Client: Which surface does this minibinder cover on the DUF4387 domain-containing protein from Hippea?

Target: MRLKEAVKVLRSKNAGVWHITIDIVFKSEELYERAKLRLNRDFFKKLYKREDLMYFECDGINTLKVSFLRDASAGSLSDTDCLGANFYIPLLDVEI

Starting binder: DIFRERVLNKVKKEAIKQGIDPKSLTSKQLAAIGRKILKKEGYTSDEILDILIDLREMYQLQQQ

Modelled complex:
């Protein structure tokens, strides 16, 4: 099943000027536990090409959270997504 | 965030009252205690979820 079918919330946003956070809230604990088998820290590091990516398993609220440094600061001339709102898009069609 | 820090402190105080070490809260304990406090304070389920996600990150970073 694709990730977009398993989540009730999948969003990204700026965390300060330099960071992006992605919240992945699953519809059920079963889907959350299933997703963790594939969507682990190494998976996200490879997808976003960030060795220093932060990864949080939020048991009790069926949520995976990741945070990493942006390539361009929010609102800079190089910034094509000033709100950090599109970083979740590569996750939509990931199979779990 | 001063608000989220206050909530985390309330969670730690409640943990102490329950006999749980506030320095070794599991993610499930943090979520359960935080949800109880925030529901009692009148927050909606969506607001509670957003706050708990941030508390989980804040708590882990404090442990580093």
């Amino acid at each position: 099943m694709r990730l977009k079918e398993a989540v009730k919330v999948l969003r990204s946003k700026n965390a300060g000027v330099w960071h992006i956070t992605i919240d992945i809230v699953f519809k059920s604990e079963e889907l959350y536990e299933r997703a963790k088998l594939r969507l682990n820290r190494d998976f996200f590091k490879k997808l976003y090409k960030r060795e220093d990516l932060m990864y949080f398993e939020c048991d009790g609220i069926n949520t995976l959270k990741v945070s990493f440094l942006r390539d361009a600061s929010a609102g800079s001339l190089s910034d094509t997504d000033c709100l950090g709102a599109n970083f979740y898009i590569p996750l939509l069609d990931v199979e779990i | 965030d001063i608000f989220r820090e206050r909530v985390l402190n309330k969670v730690k105080k409640e943990a102490i009252k329950q006999g749980i070490d506030p320095k070794s809260l599991t993610s499930k304990q943090l979520a359960a205690i935080g949800r109880k406090i925030l529901k009692k304070e009148g927050y909606t389920s969506d607001e509670i979820l957003d706050i708990l996600i941030d508390l989980r990150e804040m708590y882990q970073l404090q442990q580093q």

Consultant: It covers several strands, including target Phe56 and Lys65, and the loop from Asp59 to Ile61. Binder helix 3 lies across the strands, while helix 2 meets the loop. All structures and outcomes here are computed, with no experiment to confirm them.

Client: How does the R56S variant fare against the starting design?

Consultant: It is predicted to fare better and becomes the current lead. In helix 3, serine keeps arginine's contact with target Cys58 but drops its hydrogen bond to the target Glu57 backbone. Binder Gln60 takes over that bond and binder Leu61 reaches target Phe56, so a smaller residue may let the helix settle.

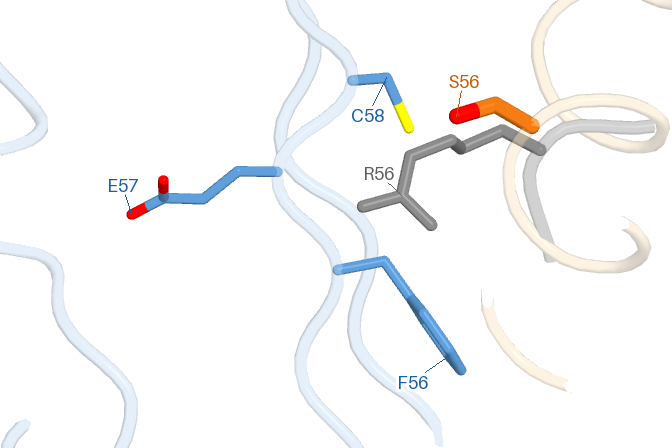
R56S beside target Phe56, Glu57 and Cys58, with the old side chain gray, the new orange and target residues blue. Throughout, dashed lines are the polar contacts of just the one model drawn; some don't hold up in repeat predictions, and the text doesn't count them.

Client: Is binding lost with L52F+E57N?

Consultant: Yes, predicted binding declines sharply. In the current lead, helix 3 residue Leu52 touches target Ile61, while binder Glu57 lies against target Phe56 and forms a salt bridge with Lys65. The variant cannot be placed reliably, and neither mutation can be singled out.

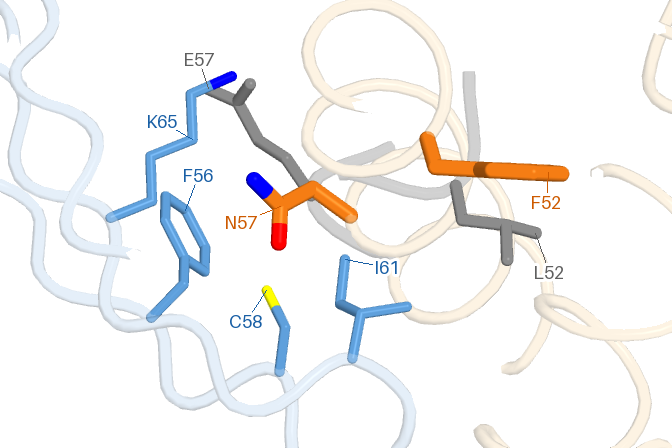
L52F+E57N near target Phe56, Ile61 and Lys65.

Client: Does Q60E favour binding or disfavour it?

Consultant: It strongly disfavours modelled binding. This helix 3 position still touches target Phe56 but loses its bond to the target Glu57 backbone. Glutamine's amide can donate a hydrogen bond and charged glutamate cannot, which probably explains the loss.

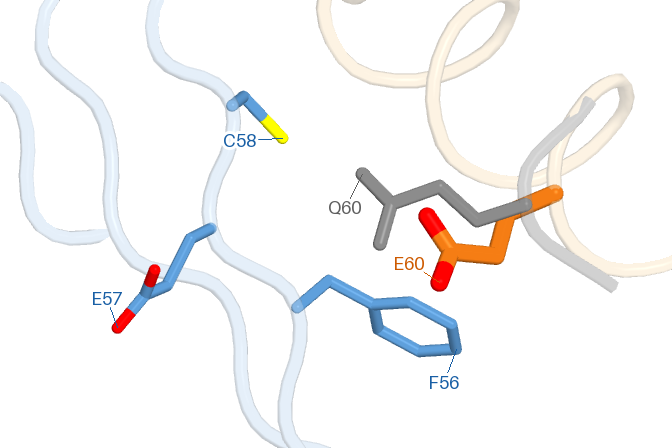
Q60E beside target Phe56 and Glu57.

Client: Could S24K give the binder a tighter hold?

Consultant: No, the predicted hold stays similar. Neither residue makes lasting target contact from this binder loop, and serine stays.

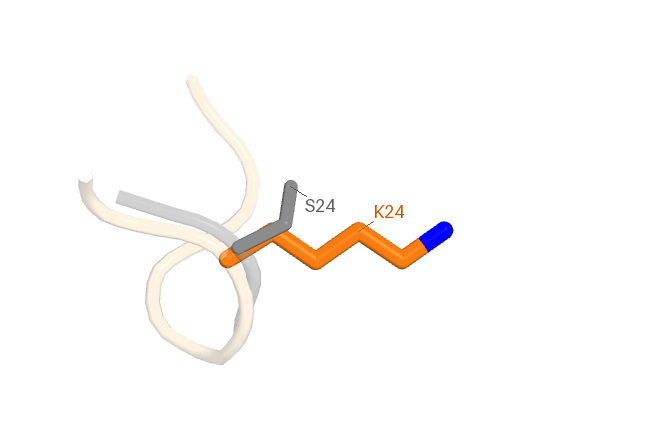
S24K, with no target residue near enough to draw.

Client: Does the S56M+E57W variant hold on more tightly?

Consultant: Seemingly not; its computed grip loosens. Methionine adds contact with target Phe56 and Ile61, and tryptophan with Met54 and Ser67. However, binder position 57 loses its salt bridge and Gln60 its backbone bond, among other losses. Extra bulk apparently cannot replace those polar links.

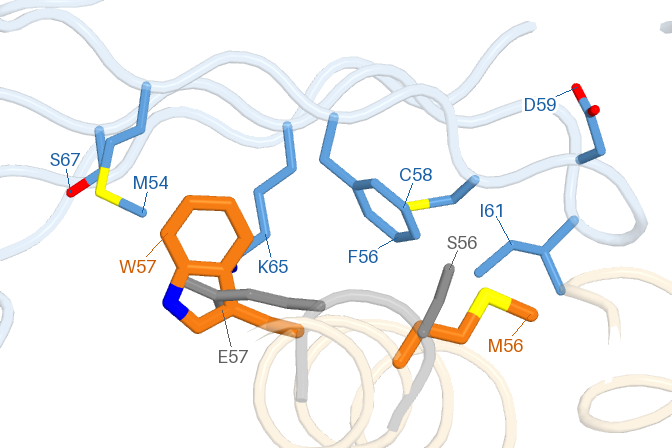
S56M+E57W among target Met54, Phe56, Ile61 and Lys65.

Client: How does S27E+Q62E compare with the current lead?

Consultant: It fares better in the prediction, and both mutations carry forward. Binder position 27, in helix 2, still touches target Asp59, while position 62, in helix 3, has no steady contact either way. Binder Lys28 and Arg35 actually lose contacts with the target loop, so the contacts leave this gain unexplained.

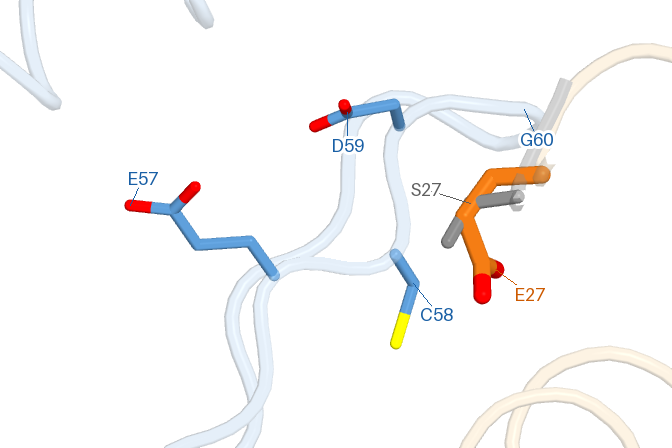
S27E beside target Asp59 and Gly60.

Client: Is binding lost with Q60H?

Consultant: Yes, predicted binding falls steeply, and no dependable bound arrangement emerges. Histidine's ring may lack the reach or geometry that lets glutamine both touch target Phe56 and bond to the neighbouring backbone.

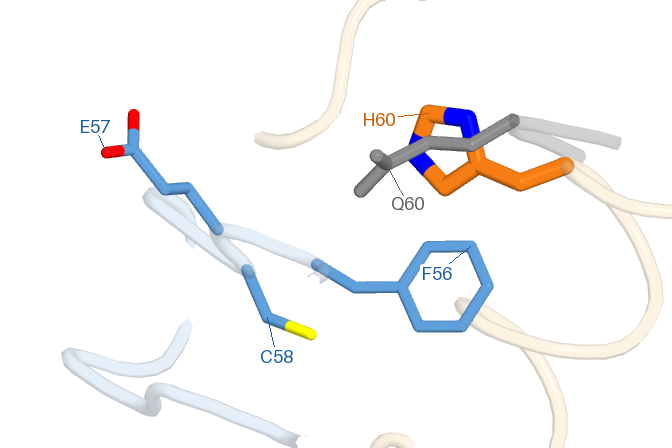
Q60H near target Phe56 and Glu57.

Client: Does A32S+E57F favour binding or disfavour it?

Consultant: It heavily disfavours computed binding. Binder position 32, in helix 2, has no steady contact before or after. Phenylalanine at 57 adds target Met54 but cannot form the salt bridge to target Lys65, and binder Asp54 loses its own bridge to that lysine. Leaving the charge unpaired is a plausible cost.

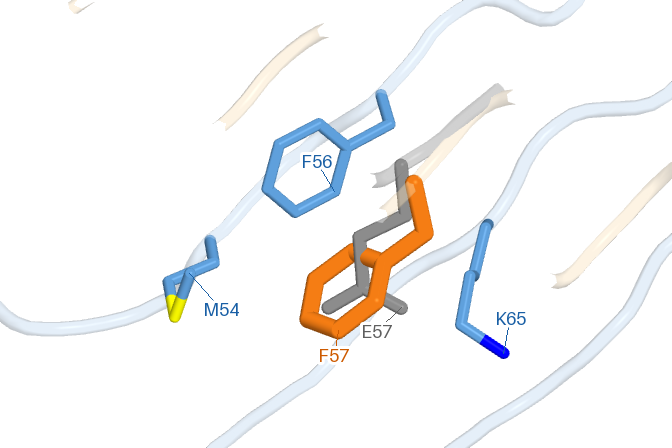
E57F among target Met54, Phe56 and Lys65.

Client: Could E57K+L61Y tighten the hold?

Consultant: No, a much looser hold is expected. Lysine reverses the charge at binder position 57 and loses target Lys65, while tyrosine, one turn along helix 3, gives up leucine's contact with target Phe56. New salt bridges to target Arg11 and Lys13 apparently do not compensate.

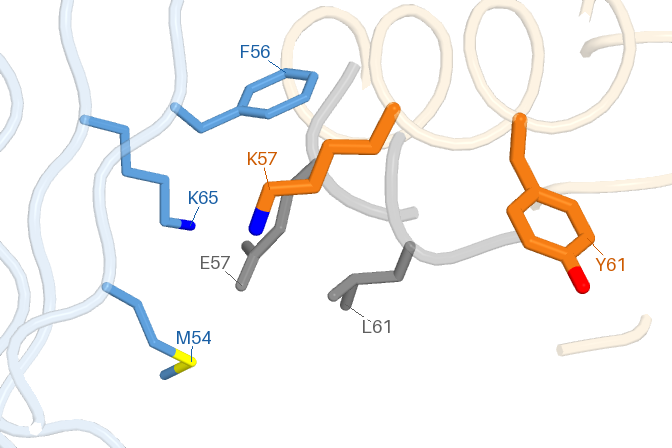
E57K+L61Y near target Met54, Phe56 and Lys65.

Client: Does the E27D+E57D variant grip more tightly?

Consultant: Seemingly not; its predicted grip loosens greatly. Binder Asp27 gains hydrogen bonds to the backbone of target Asp59 and Gly60. Binder Asp57 keeps the bridge to target Lys65 but no longer reaches Phe56. That suggests length matters alongside charge, though either mutation could be responsible.

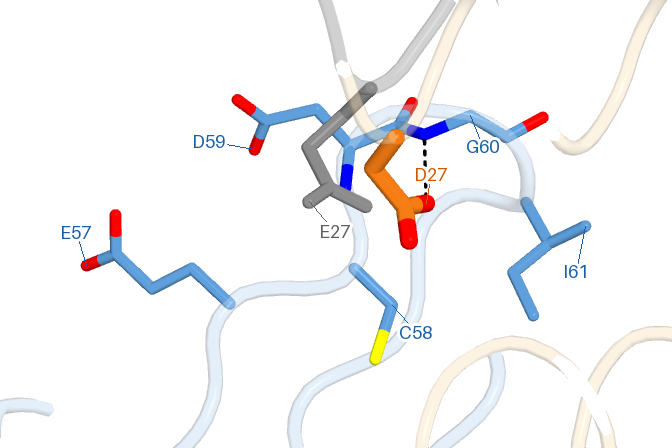
E27D beside target Cys58, Asp59 and Gly60.

Client: Briefly, how does S56D fare?

Consultant: Far worse, according to the prediction. Aspartate still touches target Cys58, but binder Gln60 slips off target Phe56, and binder Glu27 sits near the like charge of target Asp59. Another negative charge may be unwelcome beside this acidic stretch.

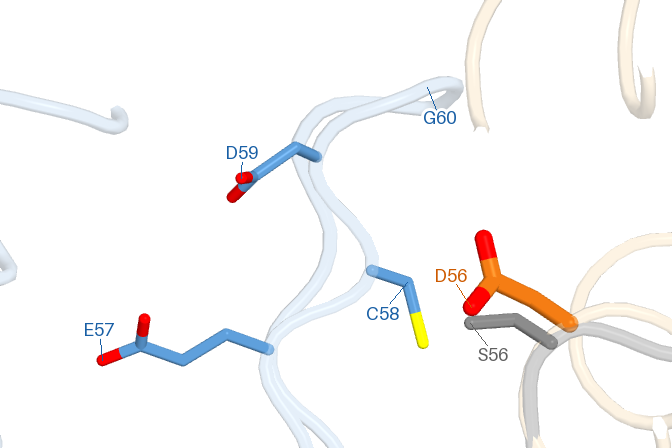
S56D near target Glu57, Cys58 and Asp59.

Client: Is binding lost with E27P+I53V?

Consultant: Yes, modelled binding drops sharply. Proline keeps the contact with target Asp59. In helix 3, the smaller valine retains target Ile61, Thr63 and Lys65 but loses Asp23. Poorer filling of that site or proline's rigid backbone could be to blame.

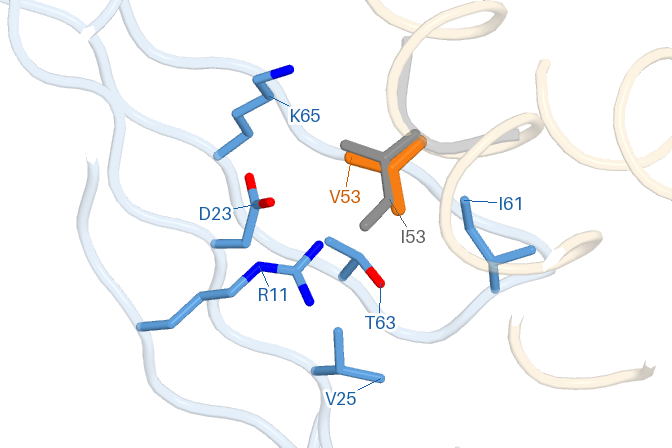
I53V among target Asp23, Ile61, Thr63 and Lys65.

Client: Does D50Y+I53P favour binding or disfavour it?

Consultant: It strongly disfavours predicted binding, leaving the binder's placement uncertain. Tyrosine cannot reproduce binder Asp50's salt bridge with target Arg11, and proline may kink helix 3 where isoleucine nestles into the target. Their effects cannot be separated.

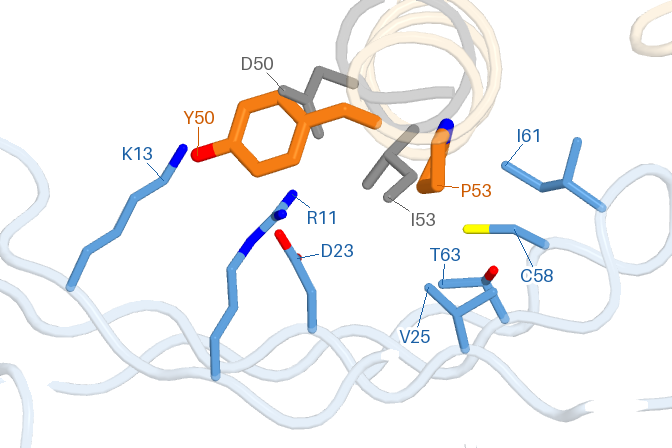
D50Y+I53P laid onto the earlier design's pose, near target Arg11, Asp23 and Ile61.

Client: Could R4L+E27L give a tighter hold?

Consultant: Yes, a tighter hold is predicted, making this the current lead. Binder position 4, in helix 1, has no steady target contact in either form. Leu27 keeps touching target Asp59, and binder Lys28 regains contact with it. Removing a negative charge there may help, but glutamate also appears in an earlier improvement, and R4L could contribute.

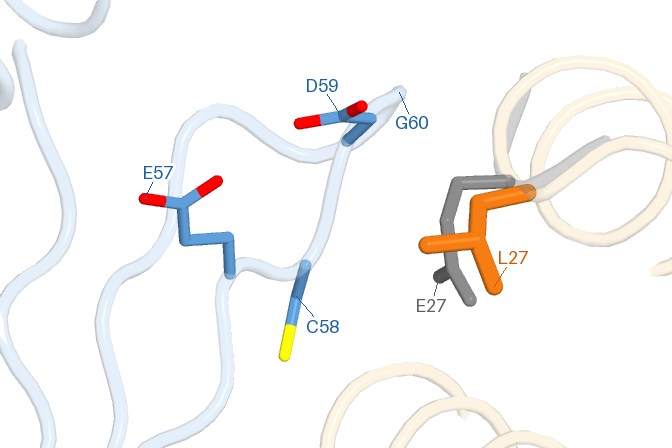
E27L beside target Cys58 and Asp59.

Client: Does the Q60W variant hold on more tightly?

Consultant: Seemingly not; its modelled grip is far looser. Tryptophan touches target Phe56 but loses the backbone hydrogen bond, while binder Ser56 and Leu61 lose their contacts with target Cys58 and Phe56, respectively. The large ring probably cannot mimic glutamine's fit.

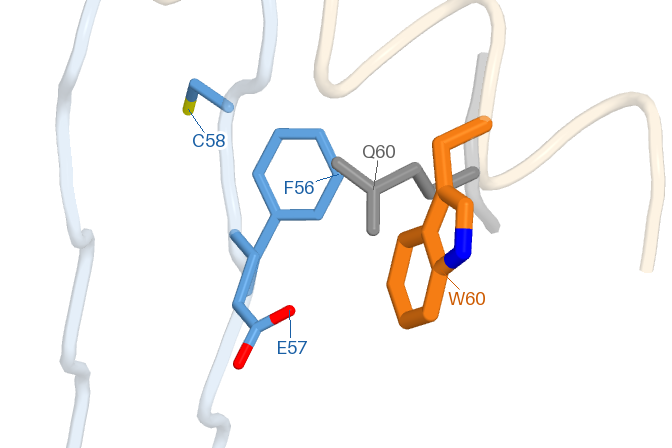
Q60W beside target Phe56, Glu57 and Cys58.

Client: How does L49M fare against the current lead?

Consultant: About equally in the prediction, so leucine stays. At this helix 3 position, methionine keeps target Val25 and adds Ile61, with no evident benefit.

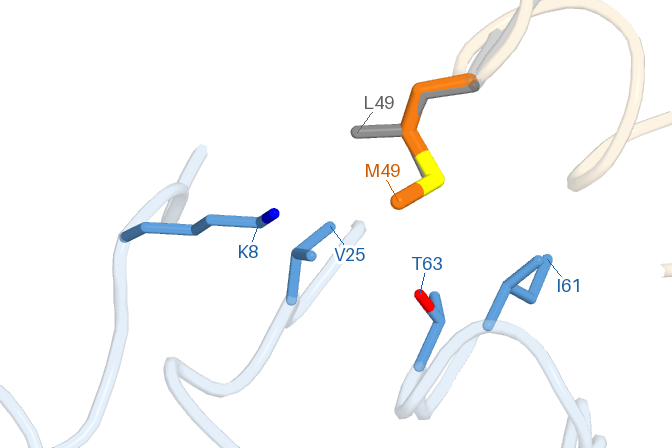
L49M near target Val25 and Ile61.

Client: Which design comes out best overall?

Consultant: The one carrying R4L+E27L on top of the earlier gains, or R4L+S27L+R56S+Q62E relative to the start. Its predicted binding is far better than the starting design's, and its interface is confidently modelled.

Final binder: DIFLERVLNKVKKEAIKQGIDPKSLTLKQLAAIGRKILKKEGYTSDEILDILIDLSEMYQLEQQ

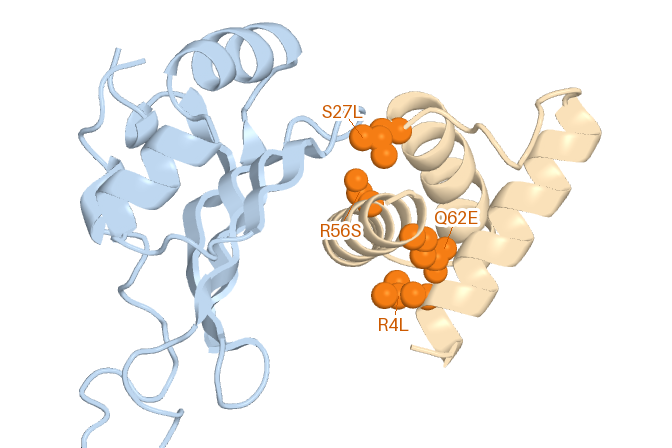
The final complex, with the target pale blue, the binder pale orange and side chains that differ from the start as orange spheres.

Client: What does this target want from a binder?

Consultant: The predictions favour a helix 3 that combines close packing with well-placed polar groups. The clearest preferences, from single mutations, are small, neutral serine at binder position 56 and glutamine at 60, which bonds to the target backbone.

Paired mutations suggest keeping glutamate at binder position 57, to reach both target Phe56 and Lys65, and isoleucine at 53. Binder Asp50 and Asp54 pair with target Arg11 and Lys65, while binder leucines 49, 52 and 61 cover target Val25, Ile61 and Phe56. Leucine at binder position 27 appears acceptable beside the target loop.

The predictions argue against replacing binder Gln60 or putting aspartate at 56. Less certainly, they also disfavour shrinking position 53 or placing proline there, and sacrificing either length or negative charge at 57.